Side-chain swaps in a minibinder for a gamma-glutamylcyclotransferase family protein

The starting design is a helical minibinder of 91 residues, modelled against a gamma-glutamylcyclotransferase family protein from Hyphomicrobiales. Nothing here was measured in a laboratory: every structure and every effect on binding is a computed prediction.

Target sequence: MHLVFAFGTLKRGFALHDRGLGGARFLGACRIVKRMPMLVAGPWFAPMMLDRPGEGFRVKGELYQVDDARLLVLDRLESVGEPGNFRIVLDVELVGAGELRRAFAFVKAPELAKPAHSGYLEDYQDRRFVPPERR

Starting design: SKTDELMKEIEKYLGVIPEEIQKKIEEVKKIKDLDEKIKLLKKVMGGLMEELLKRIDSSDEEIEEFEELRRLVTAYLFKVMRKRAEEEKRQ

This is the structural model for those sequences.
């Protein structure tokens, strides 16, 4: 079993949640411990957390527990293996008790964040994302 | 050159990765053909991402060193890809 931090389209109520995390156990709302840039970018208005720790905000999101099979589904949805698309490890702090957990997160190289459609964000609430079937 | 500078930085981290991946990085330095260089760099990136799964319980310092290496190799890959794209414009 693995922990996954969802900050973008994988969050509950967003475009890829059911495909990526449907049936996964929700563990709570959380924030990353270290600041990272996150913005809406690219031709499809994707939320992108950039692999440049120390900039931006303590991004808000959700923590989920997934099995090995689900992690592979998430890798495909997040294009892991295409240049500049990564699954990394980071720490999150759960809202409330402040418990720290180590989780996977899906980030992008800064080179992929073109064009930018927002400044850096703490919380992804944009709804312009164009899922693959509508491109 | 800027790619030579990036490779020097990458070499500072070679000791933190398996010898198999180290050898691939040394081979990248010798490849002249940009398409072949990109192909091998993509294999290096795949190997690094698989290696991260083995290290999830490592110390913060070890994970940061590994992630810095990944960022440097990523920067190198994008620079090579940009150079390849510029050569294609000569078509």
């Amino acid at each position: 079993m693995h922990l996954v931090f969802a900050f973008g389209t994988l969050k509950r109520g967003f475009a890829l949640h059911d495909r990526g995390l449907g049936g996964a156990r929700f563990l709570g709302a959380c924030r990353i411990v270290k600041r990272m840039p996150m913005l809406v970018a690219g031709p499809w208005f994707a939320p992108m957390m950039l692999d440049r720790p120390g900039e931006g905000f303590r991004v808000k999101g959700e923590l989920y527990q997934v099995d090995d099979a689900r992690l592979l589904v998430l890798d495909r949805l997040e294009s892991v293996g295409e240049p500049g698309n990564f699954r990394i490890v980071l720490d999150v702090e759960l809202v409330g008790a402040g418990e720290l957990r180590r989780a996977f997160a899906f980030v992008k190289a800064p080179e992929l964040a073109k064009p930018a459609h927002s400044g850096y964000l703490e919380d992804y609430q944009d709804r312009r994302f164009v899922p693959p079937e509508r491109r | 050159s800027k790619t030579d500078e990036l490779m020097k930085e990458i070499e500072k981290y070679l000791g933190v990765i398996p010898e198999e991946i180290q050898k691939k990085i040394e081979e990248v330095k010798k490849i002249k053909d940009l398409d072949e260089k990109i192909k091998l760099l993509k294999k290096v990136m795949g190997g690094l991402m698989e290696e991260l799964l083995k290290r999830i319980d490592s110390s913060d310092e070890e994970i940061e060193e590994f992630e810095e290496l990944r960022r440097l190799v990523t920067a190198y890959l994008f620079k090579v890809m940009r150079k390849r794209a510029e050569e294609e414009k000569r078509q």

The binder lays its third and fourth helices across the target's strands and neighboring loops. From helix 3, Met45, Met49, Leu52 and Leu53 cover a largely nonpolar patch that includes target Phe86, Ile88, Val89 and Phe104. The connecting loop and the start of helix 4 meet target Arg102. Farther along helix 4, Arg70 and Arg71 pair with target Asp51, while Leu77, Phe78 and Met81 gather around target Pro83. Each round makes swaps in the parent sequence, the best design so far, and is judged against it.

1. Leu52Met, in helix 3, leaves predicted binding unchanged. Leucine touches target Ile88 and Val89, whereas methionine keeps only Val89, and binder Ile63 loses touch with target Arg102. A flexible nonpolar chain seems an adequate substitute for a branched one here, but with no gain the parent sequence stays.

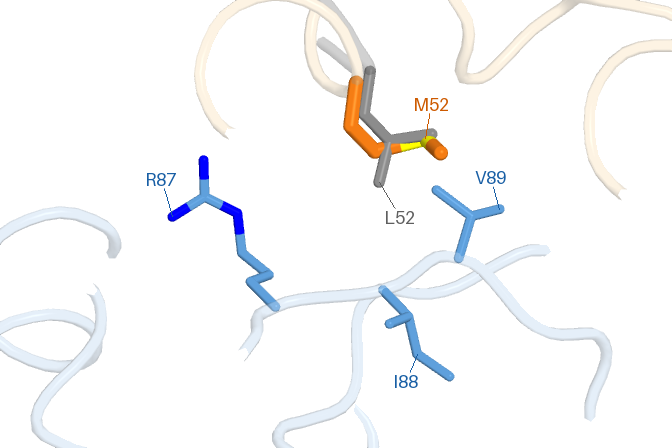
Leu52Met beside target Arg87, Ile88 and Val89, with the old side chain in gray, the new one in orange and target residues in blue. Here and below, any dashes link polar atoms that lie close in one sampled model; the description keeps to bonds found in a majority of the models.

2. With Glu67Lys, Arg71Thr and Phe78His, predicted affinity decreases sharply. In the parent sequence, Glu67 lies against target Ile88, Arg71 forms a salt bridge with target Asp51, and Phe78 nestles among target Pro83, Gly84, Ala109, Glu111 and Leu112. The variant cannot be placed reliably, so its contacts are unknown. Losing the bridge and making the ring more polar are both plausible costs.

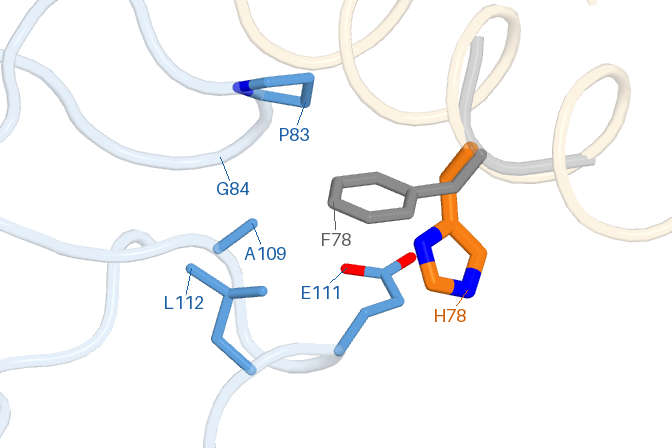
Phe78His, overlaid on the parent's pose, near target Pro83, Gly84, Glu111 and Leu112.

3. The variant carrying Ser58Ile and Met81Glu is predicted to bind far worse. Ser58, in the loop, has a backbone hydrogen bond to target Arg102, and Met81 rests on target Pro83. No dependable pose emerges for the variant. A branched side chain might distort the loop, and a charge is a poor partner for a proline ring, but the effects cannot be separated.

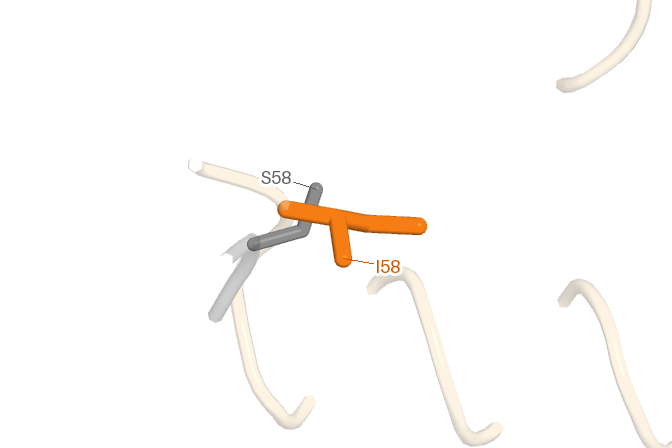
Ser58Ile, overlaid on the parent's pose, with no target residue near enough to be drawn.

4. Leu53Phe, Arg71Met and Phe78Tyr together greatly reduce predicted binding. The binding mode becomes uncertain, leaving only the old contacts to reason from. Phenylalanine adds bulk where Leu53 meets target Phe104, methionine cannot pair with target Asp51, and tyrosine brings a hydroxyl to the site by target Pro83 and Leu112. Any of these could contribute.

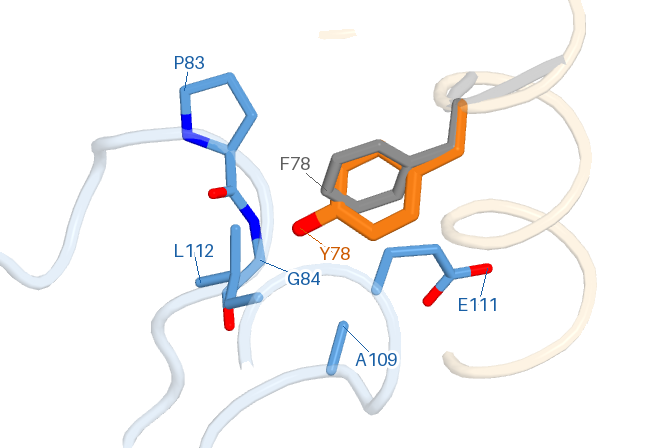
Phe78Tyr, overlaid on the parent's pose, among target Pro83, Ala109, Glu111 and Leu112.

5. Predicted affinity falls steeply with Asp60Tyr, Thr74Ile and Phe78Gln, and the complex has no trustworthy arrangement. Tyrosine gives up the salt bridge from Asp60 to target Arg102, although it also removes a negative charge near target Asp91. Isoleucine enlarges the side chain facing target Phe86, and glutamine lacks the broad nonpolar face of Phe78. Keeping binder Arg71 is evidently not enough to offset this combination.

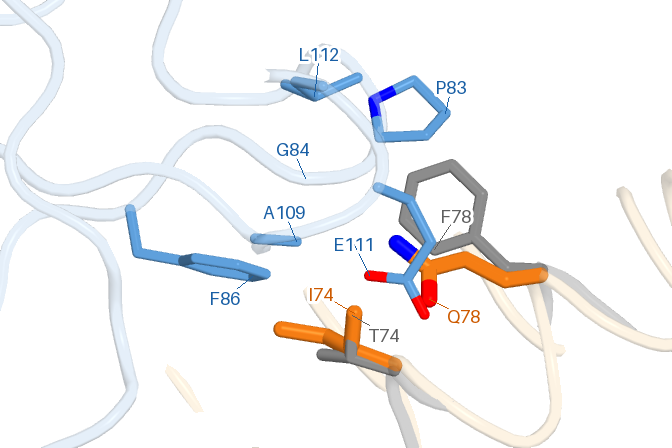
Phe78Gln and Thr74Ile, overlaid on the parent's pose, with target Pro83, Phe86 and Leu112.

6. Arg71Glu alone is predicted to bind much worse. Arginine lies against target Asp51 and Pro53 and forms a salt bridge with the aspartate, while glutamate sets one negative charge beside another. Binder Met49 and Leu53 gain contacts with target Arg87, and Ile63 leaves target Arg102. Because the swap is isolated, it gives good evidence that turning attraction into repulsion at Asp51 is costly.

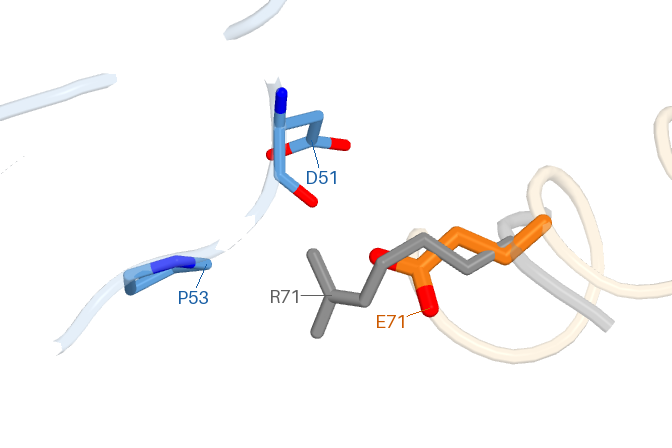
Arg71Glu next to target Asp51 and Pro53.

7. Predicted binding is reduced by Leu53Gln, Ile56Ala and Thr74Ala. Gln53 still touches target Phe104 and adds a hydrogen bond to target Arg87. Ala56 keeps the backbone hydrogen bond to target Arg102 but loses isoleucine's packing against Val89, Arg102 and Phe104, and binder Ile63 also slips off Arg102. Ala74 still reaches target Phe86. The lost packing may outweigh the new bond, though no single swap can be blamed.

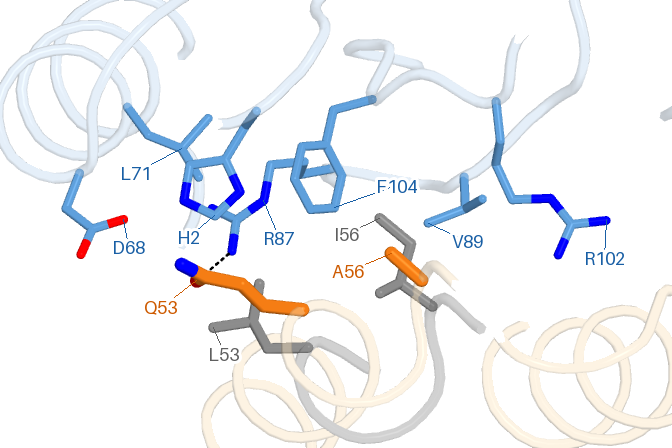
Leu53Gln and Ile56Ala near target Arg87, Val89, Arg102 and Phe104.

8. Combining Leu53Phe, Arg71Lys and Phe78Ile brings a large decrease in predicted affinity, with no reliable placement on the target. The swaps look conservative, yet all change shape. Phenylalanine needs more room beside target Phe104, lysine offers target Asp51 a shorter reach and no guanidinium group, and isoleucine presents no flat ring to target Pro83. Preserving charge and hydrophobicity does not suffice here.

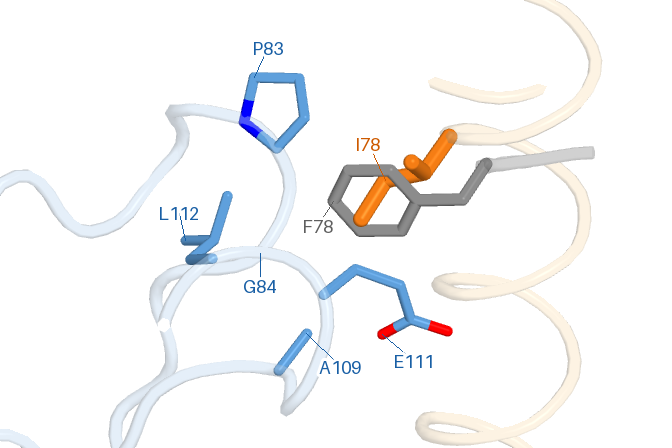
Phe78Ile among target Pro83, Gly84, Ala109 and Leu112.

9. Leu77Val makes no appreciable difference to predicted binding. Both side chains reach target Pro83 from helix 4, so the smaller nonpolar group appears sufficient. The parent sequence, still the starting design, is retained.

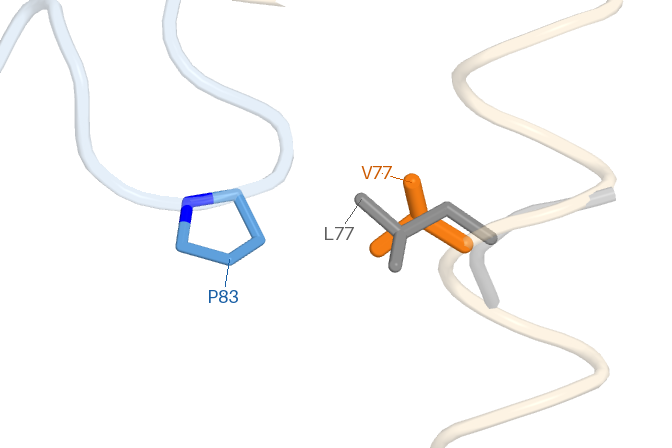
Leu77Val against target Pro83.

10. Predicted affinity increases with Leu53Asp. The binder trades leucine's contact with target Phe104 for a salt bridge with target Arg87. A position that looks like part of a hydrophobic patch thus has a positive charge within reach, and pairing with it seems worth more than the packing lost. Asp53 enters the parent sequence.

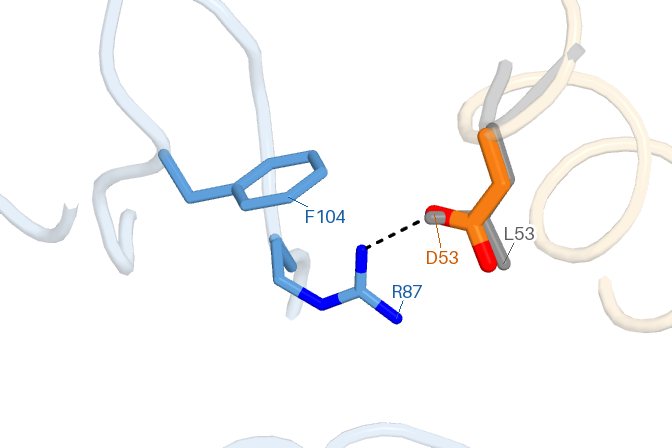
Leu53Asp with target Arg87 and Phe104.

11. Asp60Tyr, Arg71Leu and Met81Ala make predicted binding much weaker, and the pose can no longer be assigned with confidence. The swaps remove the binder's charged partners for target Arg102 and Asp51 and shorten the side chain that reaches target Pro83. Weakening several separate parts of the interface at once probably leaves too little to hold it.

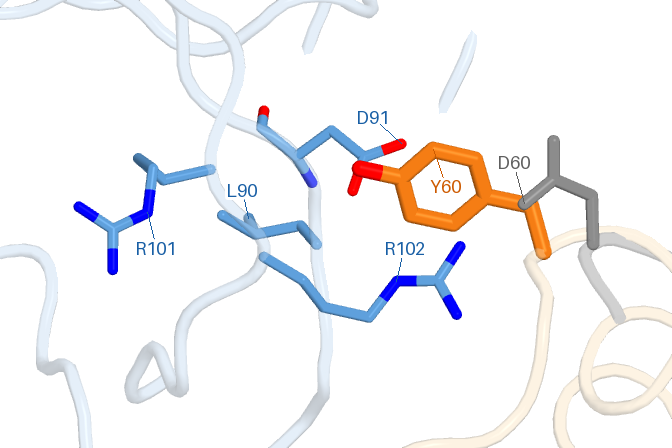
Asp60Tyr, overlaid on the parent's pose, near target Asp91, Arg101 and Arg102.

12. Predicted binding is improved by Met49Gln with Val73Ala. In the current parent, Met49 touches target Phe86 and Arg87; glutamine touches Val80 and Arg87 and hydrogen-bonds to the Arg87 backbone. Binder Arg70 also bonds to that backbone, giving up its bridge to target Asp51, and Met45 leaves target Phe86. Position 73 has no persistent target contact in either form. Satisfying the strand's backbone is a likely benefit, although an indirect effect of Ala73 is possible. Both swaps are carried forward.

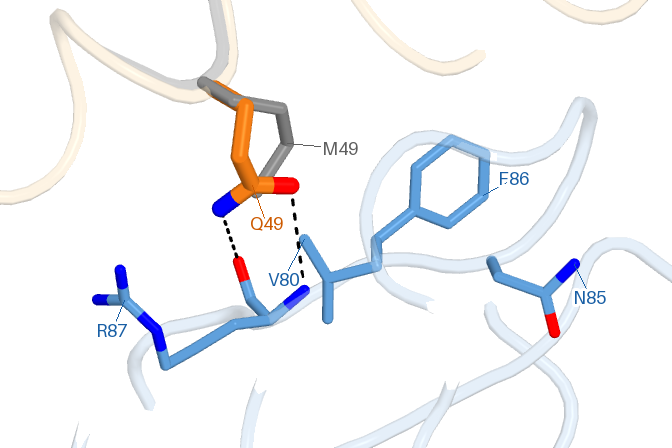
Met49Gln beside target Val80, Phe86 and Arg87.

13. Ile63Glu, Arg71Tyr and Phe78Lys give a variant predicted to bind far worse, with no convincing docked structure. Glutamate might in principle pair with target Arg102, which Ile63 touches. However, tyrosine cannot replace the salt bridge to target Asp51, and lysine puts a charge where Phe78 covers target Pro83 and Leu112. These changes could mask any benefit at position 63.

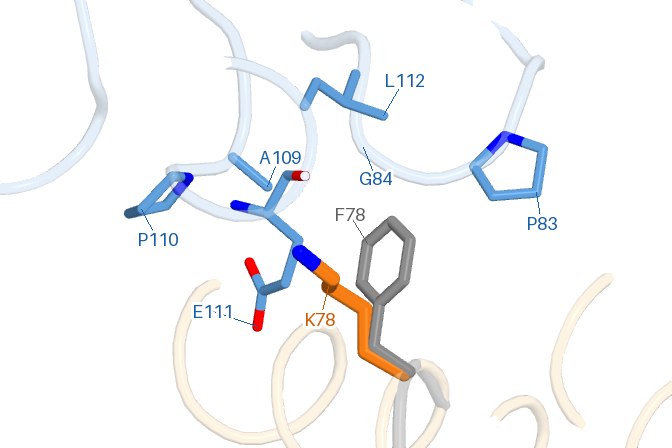
Phe78Lys, overlaid on the parent's pose, near target Pro83, Glu111 and Leu112.

14. Predicted affinity decreases greatly with Leu52Gln, Asp53Phe and Arg70Leu. Gln52 keeps leucine's neighbors and adds hydrogen bonds to target Arg87. Phe53 lies against target Leu71, Arg87 and Phe104 but forfeits the salt bridge, while Leu70 stays on target Phe86 without bonding to the Arg87 backbone. New contacts also appear elsewhere, yet they apparently cannot replace the polar interactions lost at positions 53 and 70.

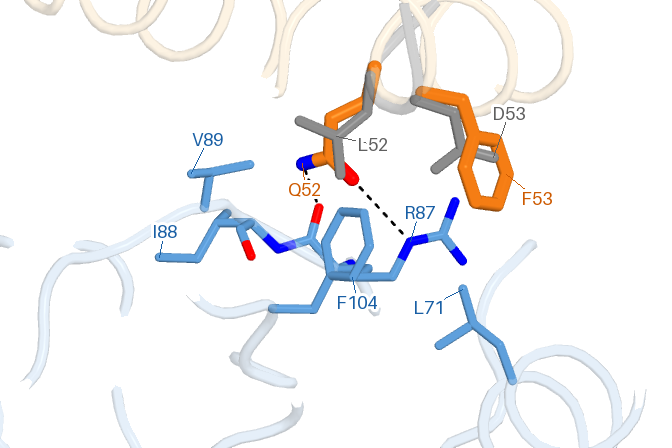
Leu52Gln and Asp53Phe with target Leu71, Arg87, Ile88, Val89 and Phe104.

15. With Gln49His, predicted binding is essentially unchanged. Histidine still touches target Val80 and Arg87, and it hydrogen-bonds to target Asp75 and Arg87 in place of glutamine's bond to the backbone. Binder Arg70 switches back to target Asp51, and Met45 regains target Phe86. The two polar networks seem about equivalent, and Gln49 stays.

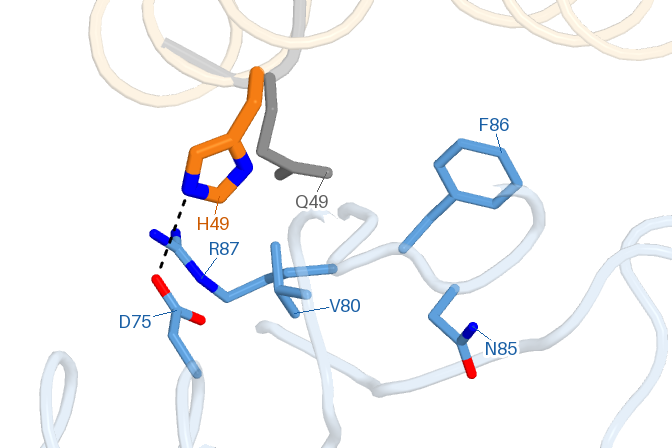
Gln49His among target Asp75, Val80, Phe86 and Arg87.

16. Ile63Leu paired with Arg70Gln strongly reduces predicted binding. Leu63 touches target Arg102 just as isoleucine does. Gln70 remains against target Phe86 but loses the bond to the Arg87 backbone, and binder Thr74 parts from Phe86. A new hydrogen bond from binder Glu67 to the target Val89 backbone does not compensate. As in round 14, losing Arg70 is a likely cost, though it is not tested alone.

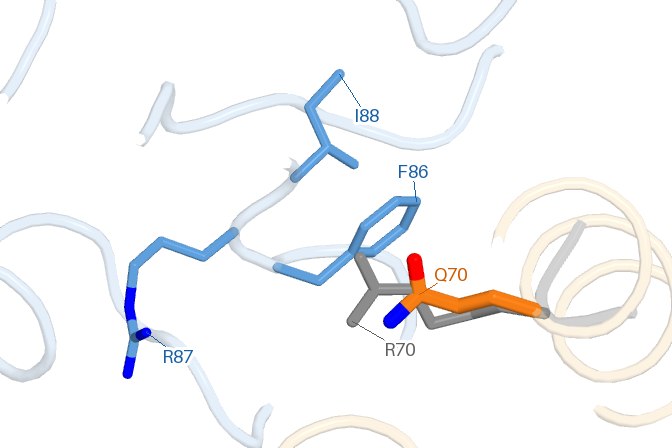
Arg70Gln near target Phe86, Arg87 and Ile88.

17. The variant with Ile56Ala, Ile63Leu and Glu67Gln is predicted to bind better. Ala56 retains only its contact with target Phe104, Leu63 grazes target Val89 and Arg102, and binder Leu52 leaves Val89. Gln67 only brushes target Asp51 and Ile88, but it removes a negative charge that sat near Asp51. Binder Asp60 also gains a salt bridge with target Lys34. Better charge matching may explain the gain despite lighter packing. All three swaps are kept, and since Ile56Ala and Ile63Leu also occur in poorer variants, neither can be judged apart from its companions.

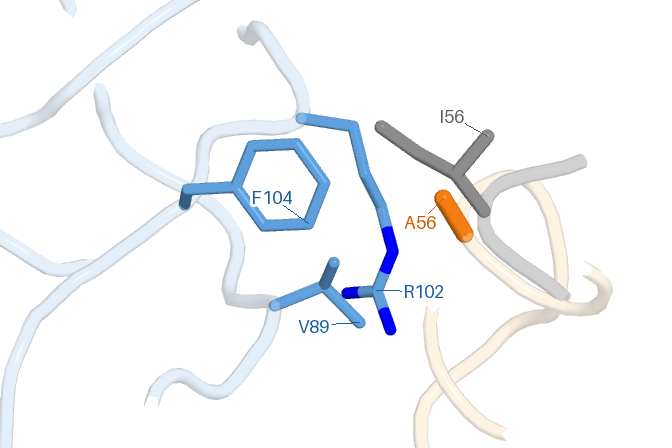
Ile56Ala beside target Val89, Arg102 and Phe104.

The best design overall comes from round 17 and carries Met49Gln, Leu53Asp, Ile56Ala, Ile63Leu, Glu67Gln and Val73Ala. It is predicted to bind far better than the starting design, and its interface is modelled with confidence.

Final design: SKTDELMKEIEKYLGVIPEEIQKKIEEVKKIKDLDEKIKLLKKVMGGLQEELDKRADSSDEELEEFQELRRLATAYLFKVMRKRAEEEKRQ

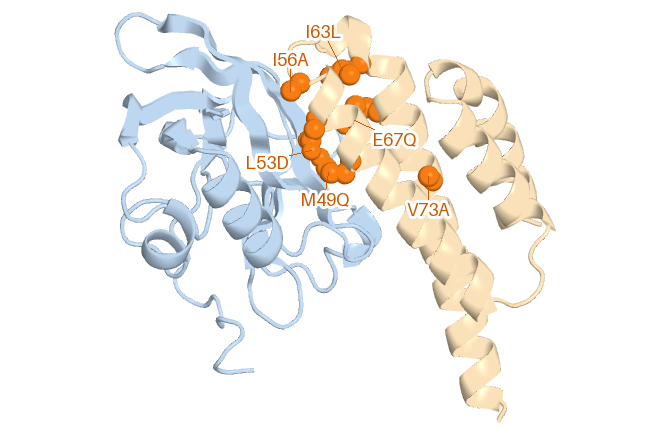
The final complex, with the target in pale blue, the binder in pale orange and side chains that differ from the start as orange spheres.

The predictions favor a binder that matches this target's charges. The clearest evidence supports aspartate at binder position 53, paired with target Arg87, and arginine at 71, paired with target Asp51. Position 49 suits a hydrogen-bonding side chain, either glutamine or histidine. Arg70, which can reach the Arg87 backbone or Asp51, and Asp60, which bridges target Lys34 and Arg102, also appear worth keeping, though both are changed only in combination.

Nonpolar contact is favored around target Pro83, where Phe78 and Met81 sit. Every variant that replaces either has much lower predicted affinity, always with other swaps present. There is more freedom at binder position 77, which accepts leucine or valine, and at 52, which accepts leucine or methionine, while position 56 can be as small as alanine in the final setting. The main things to avoid are negative charge facing target Asp51 and, more tentatively, polar replacements around target Pro83 or hydrophobic bulk in place of a well-positioned salt bridge.